The target is blasticidin-S deaminase from Bacillus cereus, an enzyme that inactivates the antibiotic blasticidin S. The site lay mainly along a helix near its N-terminus, where glutamates sit among threonines and hydrophobic side chains, and extended onto nearby loops and strands.

Target sequence: MKTFNISQQDLELVEVATEKITMLYEDNKHHVGAAIRTKTGEIISAVHIEAYIGRVTVCAEAIAIGSAVSNGQKDFDTIVAVRHPYSDEVDRSIRVVSPCGMCRELISDYAPDCFVLIEMNGKLVKTTIEELIPLKYTRN

Starting minibinder, 65 residues: QIQLSERRMRFFEEAGFGGAREVSDADLERALRERFGPAYARARNPEEFFEYYRRLLDRYLALLQ

The structures and binding effects described here may be plausible, but all were computed rather than measured. Each design was made from the best one so far, called the parent, and every swap was in the binder.

## Design 1: Arg7Asn

Arg7, in the binder's first helix, lay against target Glu12 and formed salt bridges with Glu15 and Glu19. Bearing Arg7Asn, the binder was predicted to bind less strongly. Asn7 still touched Glu12 but made neither bridge, so losing a positive charge beside this acidic patch probably outweighed the new contacts made by binder Ile2 and Ser5.

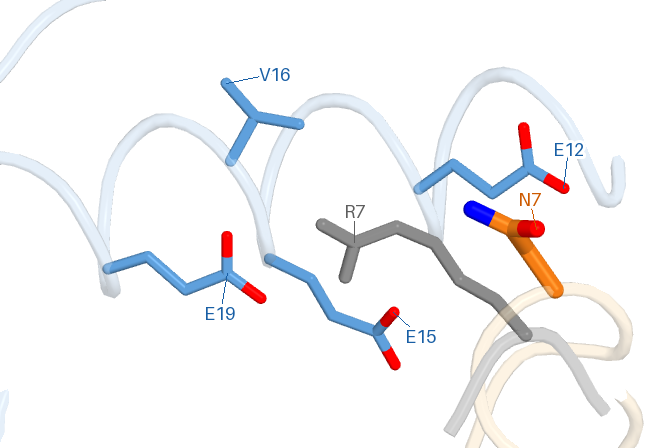
Arg7Asn, with the old side chain in gray, the new one in orange, and target Glu12, Glu15, Val16 and Glu19 in blue. Dashes in these pictures mark polar contacts in a single prediction; the text counts only contacts that most of the models share.

## Design 2: Arg7Lys and Arg44Lys

Arg7 contacted those same glutamates, while binder loop residue Arg44 made a backbone hydrogen bond to target Met23, touched Leu24 and paired with Glu26. With both lysines introduced, the modelled complex was about as tight, and the parent stayed. Lys7 bridged to Glu12 instead, and Lys44 lost only the Glu26 pairing. Keeping the charges and the backbone bond apparently sufficed.

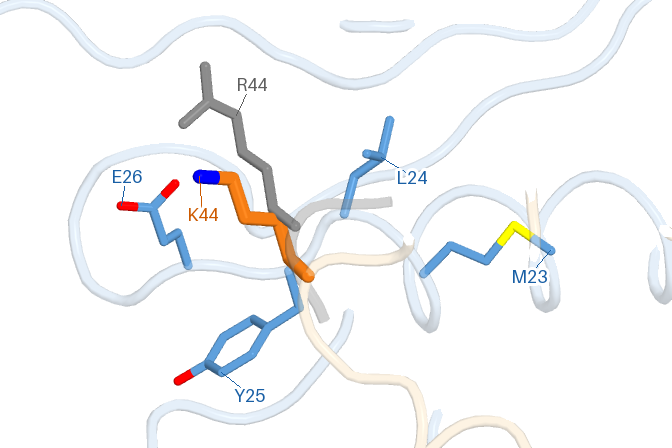
Arg44Lys beside target Met23, Leu24, Tyr25 and Glu26.

## Design 3: Glu48His

Glu48, in the binder's fourth helix, rested against target Thr22 and His84 and hydrogen-bonded to the latter. One would expect the Glu48His variant to bind more weakly than the parent, though with some doubt. His48 kept the hydrogen bond and the Thr22 contact but no longer packed against His84, perhaps because its rigid ring fitted less well.

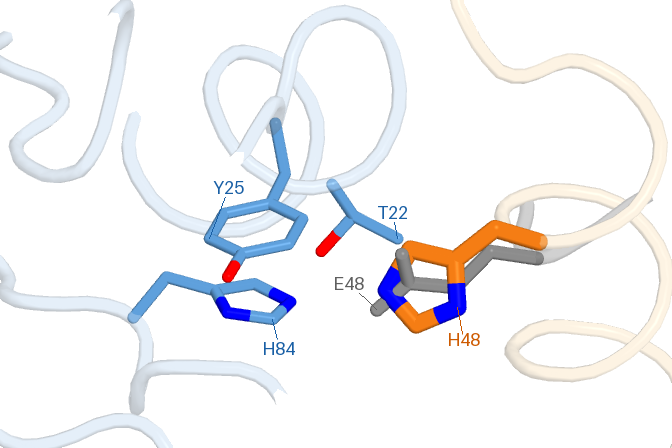
Glu48His with target Thr22, Tyr25 and His84.

## Design 4: Glu48Asn

The same glutamate, next to target Thr22 and His84, became asparagine. This swap was predicted to leave the binder better able to bind, and the design became the parent. Asn48 hydrogen-bonded to both His84 and the backbone of Thr22, and binder Glu6 gained a contact with target Gln8. A short neutral amide, able to donate and accept hydrogen bonds, seemed to suit this spot.

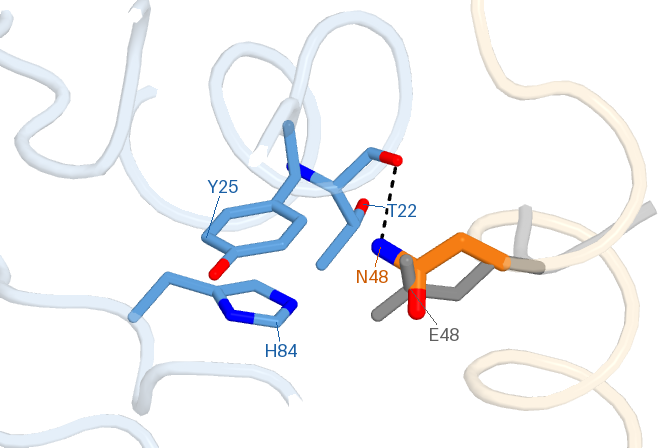
Glu48Asn with target Thr22, Tyr25 and His84.

## Design 5: Arg8His and Phe49Glu

In the first helix, Arg8 formed salt bridges with target Glu15 and Glu19; in the fourth, Phe49 covered target Glu19, Thr22 and Met23. Carrying both swaps, the binder was predicted to bind far less strongly. It could not be placed reliably on the target, so its new contacts were unknown. Removing a positive charge and putting an acid on a hydrophobic patch could each have hurt.

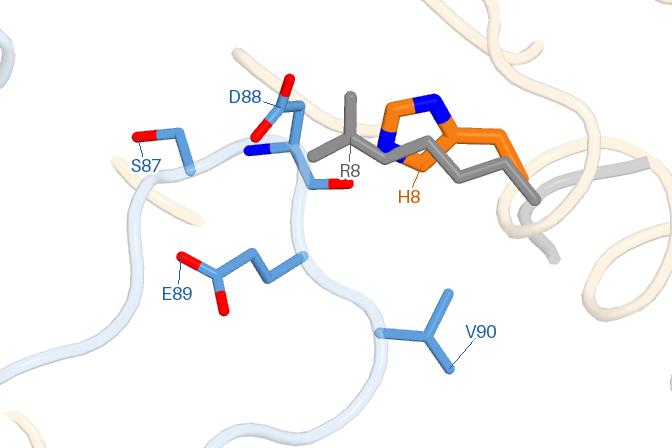
Arg8His, with the old binder laid onto the new pose, near target Ser87, Asp88, Glu89 and Val90.

## Design 6: Tyr53Phe

Tyr53, in the fourth helix, leaned on target Glu19 and hydrogen-bonded to it. When Tyr53Phe was introduced, the computed complex was weaker. Phe53 only grazed Glu19, although binder Ile2 picked up target Val14 and Thr18. A large ring with no polar group was probably a poor neighbor for the carboxylate.

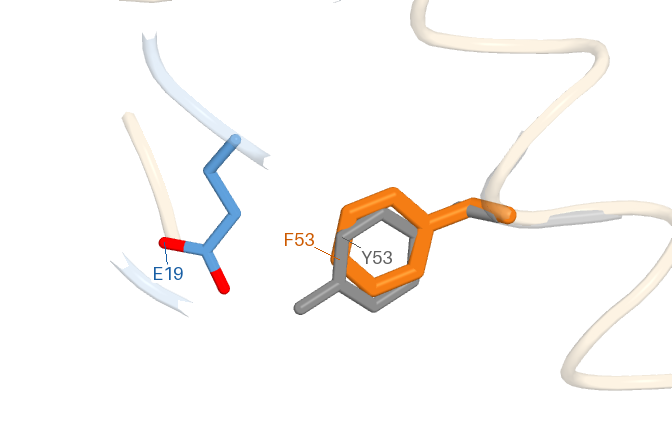
Tyr53Phe beside target Glu19.

## Design 7: Phe36Asn and Ala39Ile

Phe36, in the second helix, sat against target Glu19 and Met23, and Ala39, in the third, also touched Met23. One would expect this variant to bind far more weakly than the parent. Ile39 still met Met23, but Asn36 lost it and hardly reached Glu19, while binder Arg7 lost its bridges to Glu15 and Glu19. Uncovering the methionine, crowding it with isoleucine, or both may have been responsible.

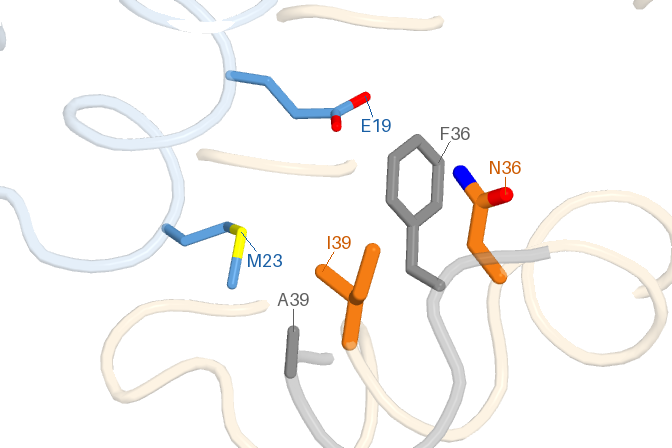
Phe36Asn and Ala39Ile with target Glu19 and Met23.

## Design 8: Arg35Tyr and Asn48Arg

Arg35, in the second helix, had no lasting contact with the target, whereas Asn48 bonded to target Thr22 and His84. The pair of swaps was predicted to leave the binder far less able to bind. No trustworthy binding arrangement emerged. A long arginine replacing the compact amide is the likelier cause, but neither swap was tested alone.

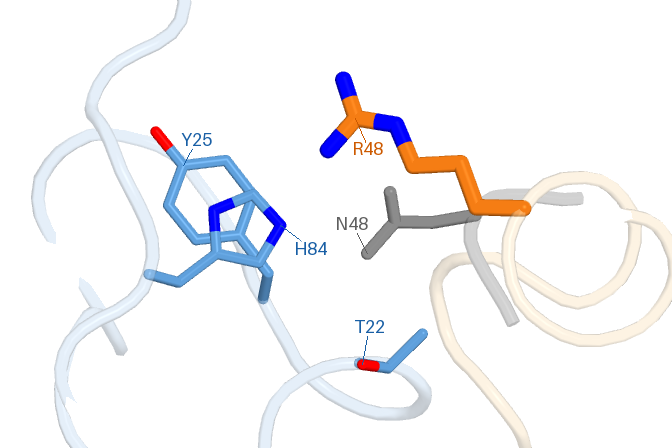
Asn48Arg with target Thr22, Tyr25 and His84.

## Design 9: Arg44Pro and Glu47Pro

In this parent, Arg44 bonded to the backbone of target Met23 and touched Leu24, while Glu47, in the fourth helix, made no consistent contact. With both prolines, the binder had roughly unchanged predicted strength, and the parent stayed. Pro44 lay against Leu24 and Glu26, but the loop lost its hydrogen bonds to target Met23 and Tyr25. The new packing or a stiffer backbone may have compensated.

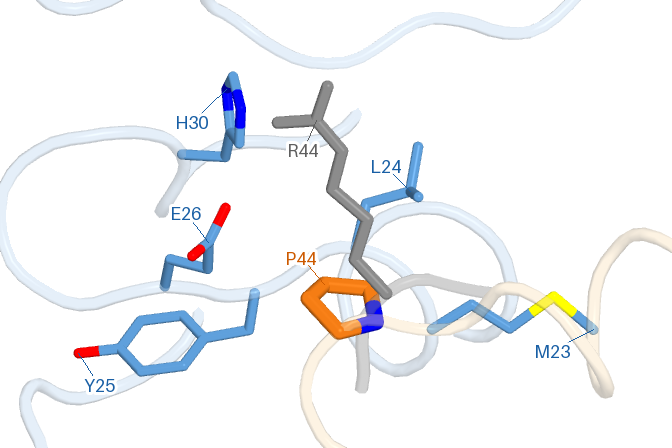
Arg44Pro with target Met23, Leu24, Tyr25, Glu26 and His30.

## Design 10: Arg8Ser

Arg8 still paired with target Glu15 and Glu19. When serine replaced it, the modelled complex was weaker. Ser8 offered just a hydrogen bond to Glu15, and binder Ala39 lost touch with target Met23. The salt bridges seemed to matter, at least in this parent.

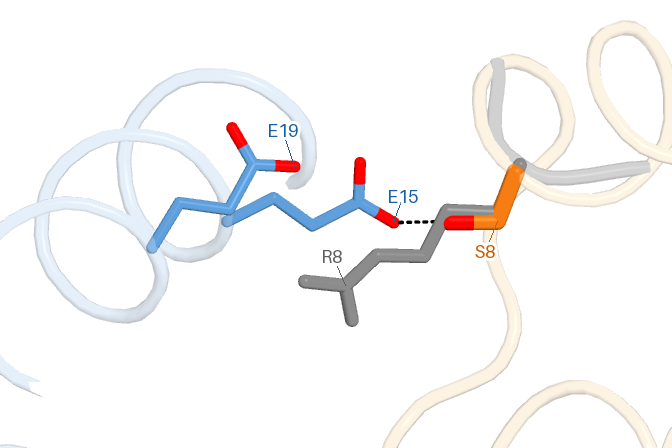
Arg8Ser with target Glu15 and Glu19.

## Design 11: Arg8Ser and Tyr53Gln

Here two partners of target Glu19 changed together: Arg8, which also bridged to Glu15, and the hydrogen-bonding Tyr53. One would expect this variant to bind more tightly, and it became the parent. Ser8 again bonded to Glu15, Gln53 scarcely reached Glu19, and binder Ser5 gained a contact with target Leu11. Since Arg8Ser alone had hurt, Tyr53Gln made the difference, though the contacts do not explain why.

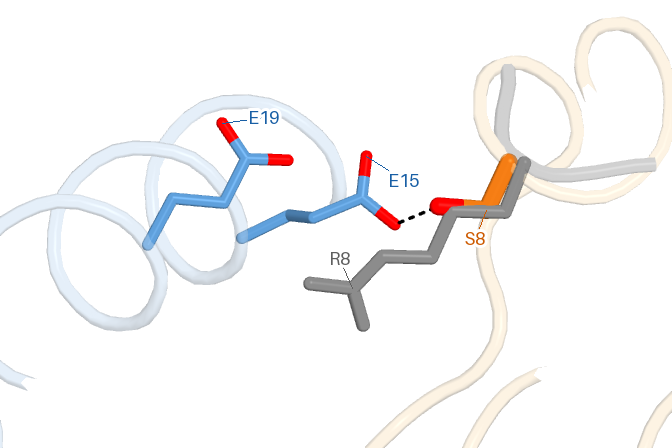
Arg8Ser beside target Glu15 and Glu19.

## Design 12: Ser8Arg

Ser8, hydrogen-bonded to target Glu15, went back to arginine. This was predicted to leave the binder about as able to bind, so serine stayed. Arg8 bridged to Glu19 but not Glu15, and binder Gln1 reached target Arg95 and Gly122. The value of arginine here apparently depended on the residue at binder position 53.

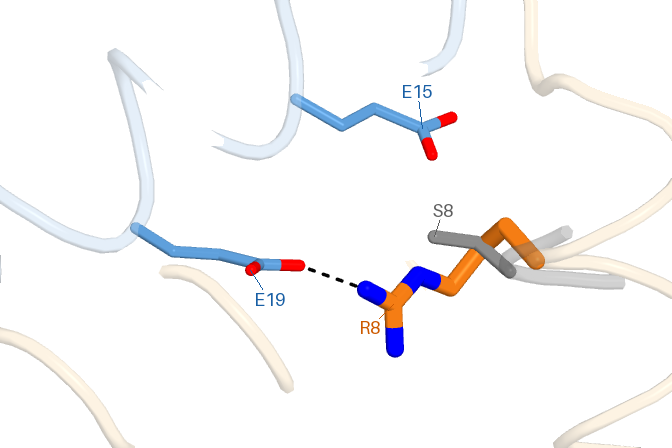
Ser8Arg with target Glu15 and Glu19.

## Design 13: Tyr52His and Leu56Arg

In the fourth helix, Tyr52 lay on target Thr18 and Thr22, while Leu56 had no regular partner on the target. Bearing both swaps, the binder was predicted to bind more strongly and became the parent. His52 kept both threonine contacts, Arg56 formed a salt bridge with target Glu15, and binder Ile2 reached target Val96. Meanwhile, binder Arg7 gave up its bridges to Glu15 and Glu19. The new charge pair is a plausible reason for the gain, but the swaps were never separated.

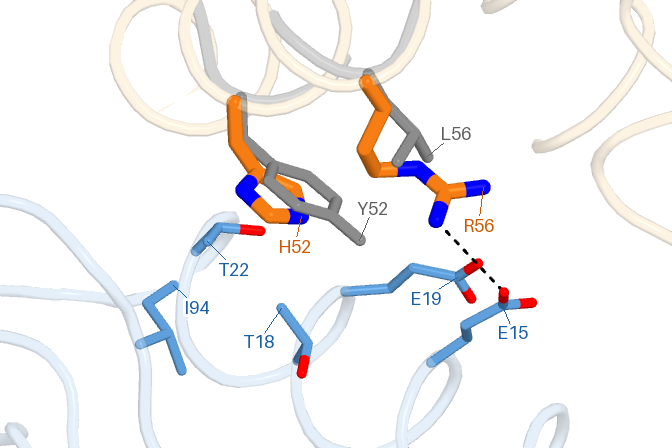
Tyr52His and Leu56Arg with target Glu15, Thr18, Glu19, Thr22 and Ile94.

## Design 14: Glu6Asn

Glu6, in the first helix, touched target Gln8 and hydrogen-bonded to it through its own backbone. With Glu6Asn introduced, the computed complex was about as tight, and the parent stayed. Asn6 kept both interactions, probably because they depended little on the side chain's identity.

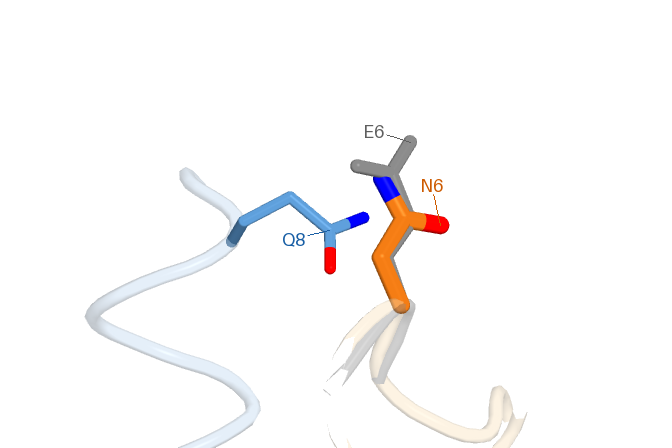
Glu6Asn beside target Gln8.

## What the target wants

The best was design 13, carrying Arg8Ser, Glu48Asn, Tyr52His, Tyr53Gln and Leu56Arg. It was predicted to bind far better than the start, with a confidently modelled interface.

Final sequence: QIQLSERSMRFFEEAGFGGAREVSDADLERALRERFGPAYARARNPENFFEHQRRRLDRYLALLQ

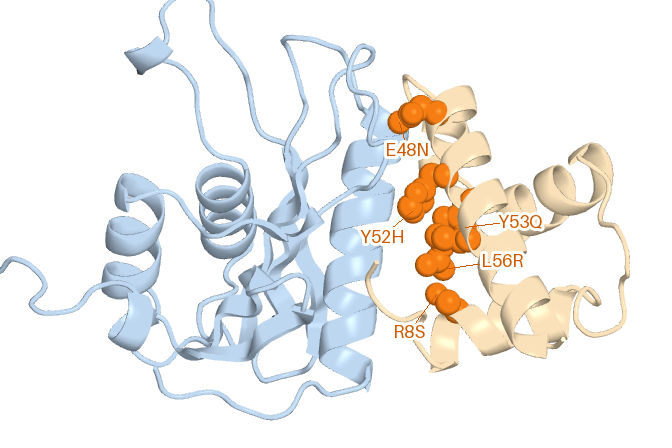
The whole final complex, with the target pale blue, the binder pale orange and the side chains that differ from the start as orange spheres.

The predictions favor hydrophobic cover for target Met23, supplied by binder Phe36, Phe49 and the small Ala39 and Ala43. Nearby, they favor a short amide at binder position 48 to link target Thr22 and His84, while His52 lies over the threonines. The target's acidic helix appears to want positive partners, here Arg7 for Glu12 and Arg56 for Glu15. At binder position 53 glutamine was preferred, and with it either serine or arginine served at position 8. Binder positions 6, 44 and 47 tolerated the swaps tried.

The same predictions argue against shortening and neutralizing Arg7, placing phenylalanine at 53, or replacing Arg8 with serine while Tyr53 remains, and probably against bulky residues at 48. Polar replacements for Phe36 or Phe49 also look risky, although each was tried only alongside another swap.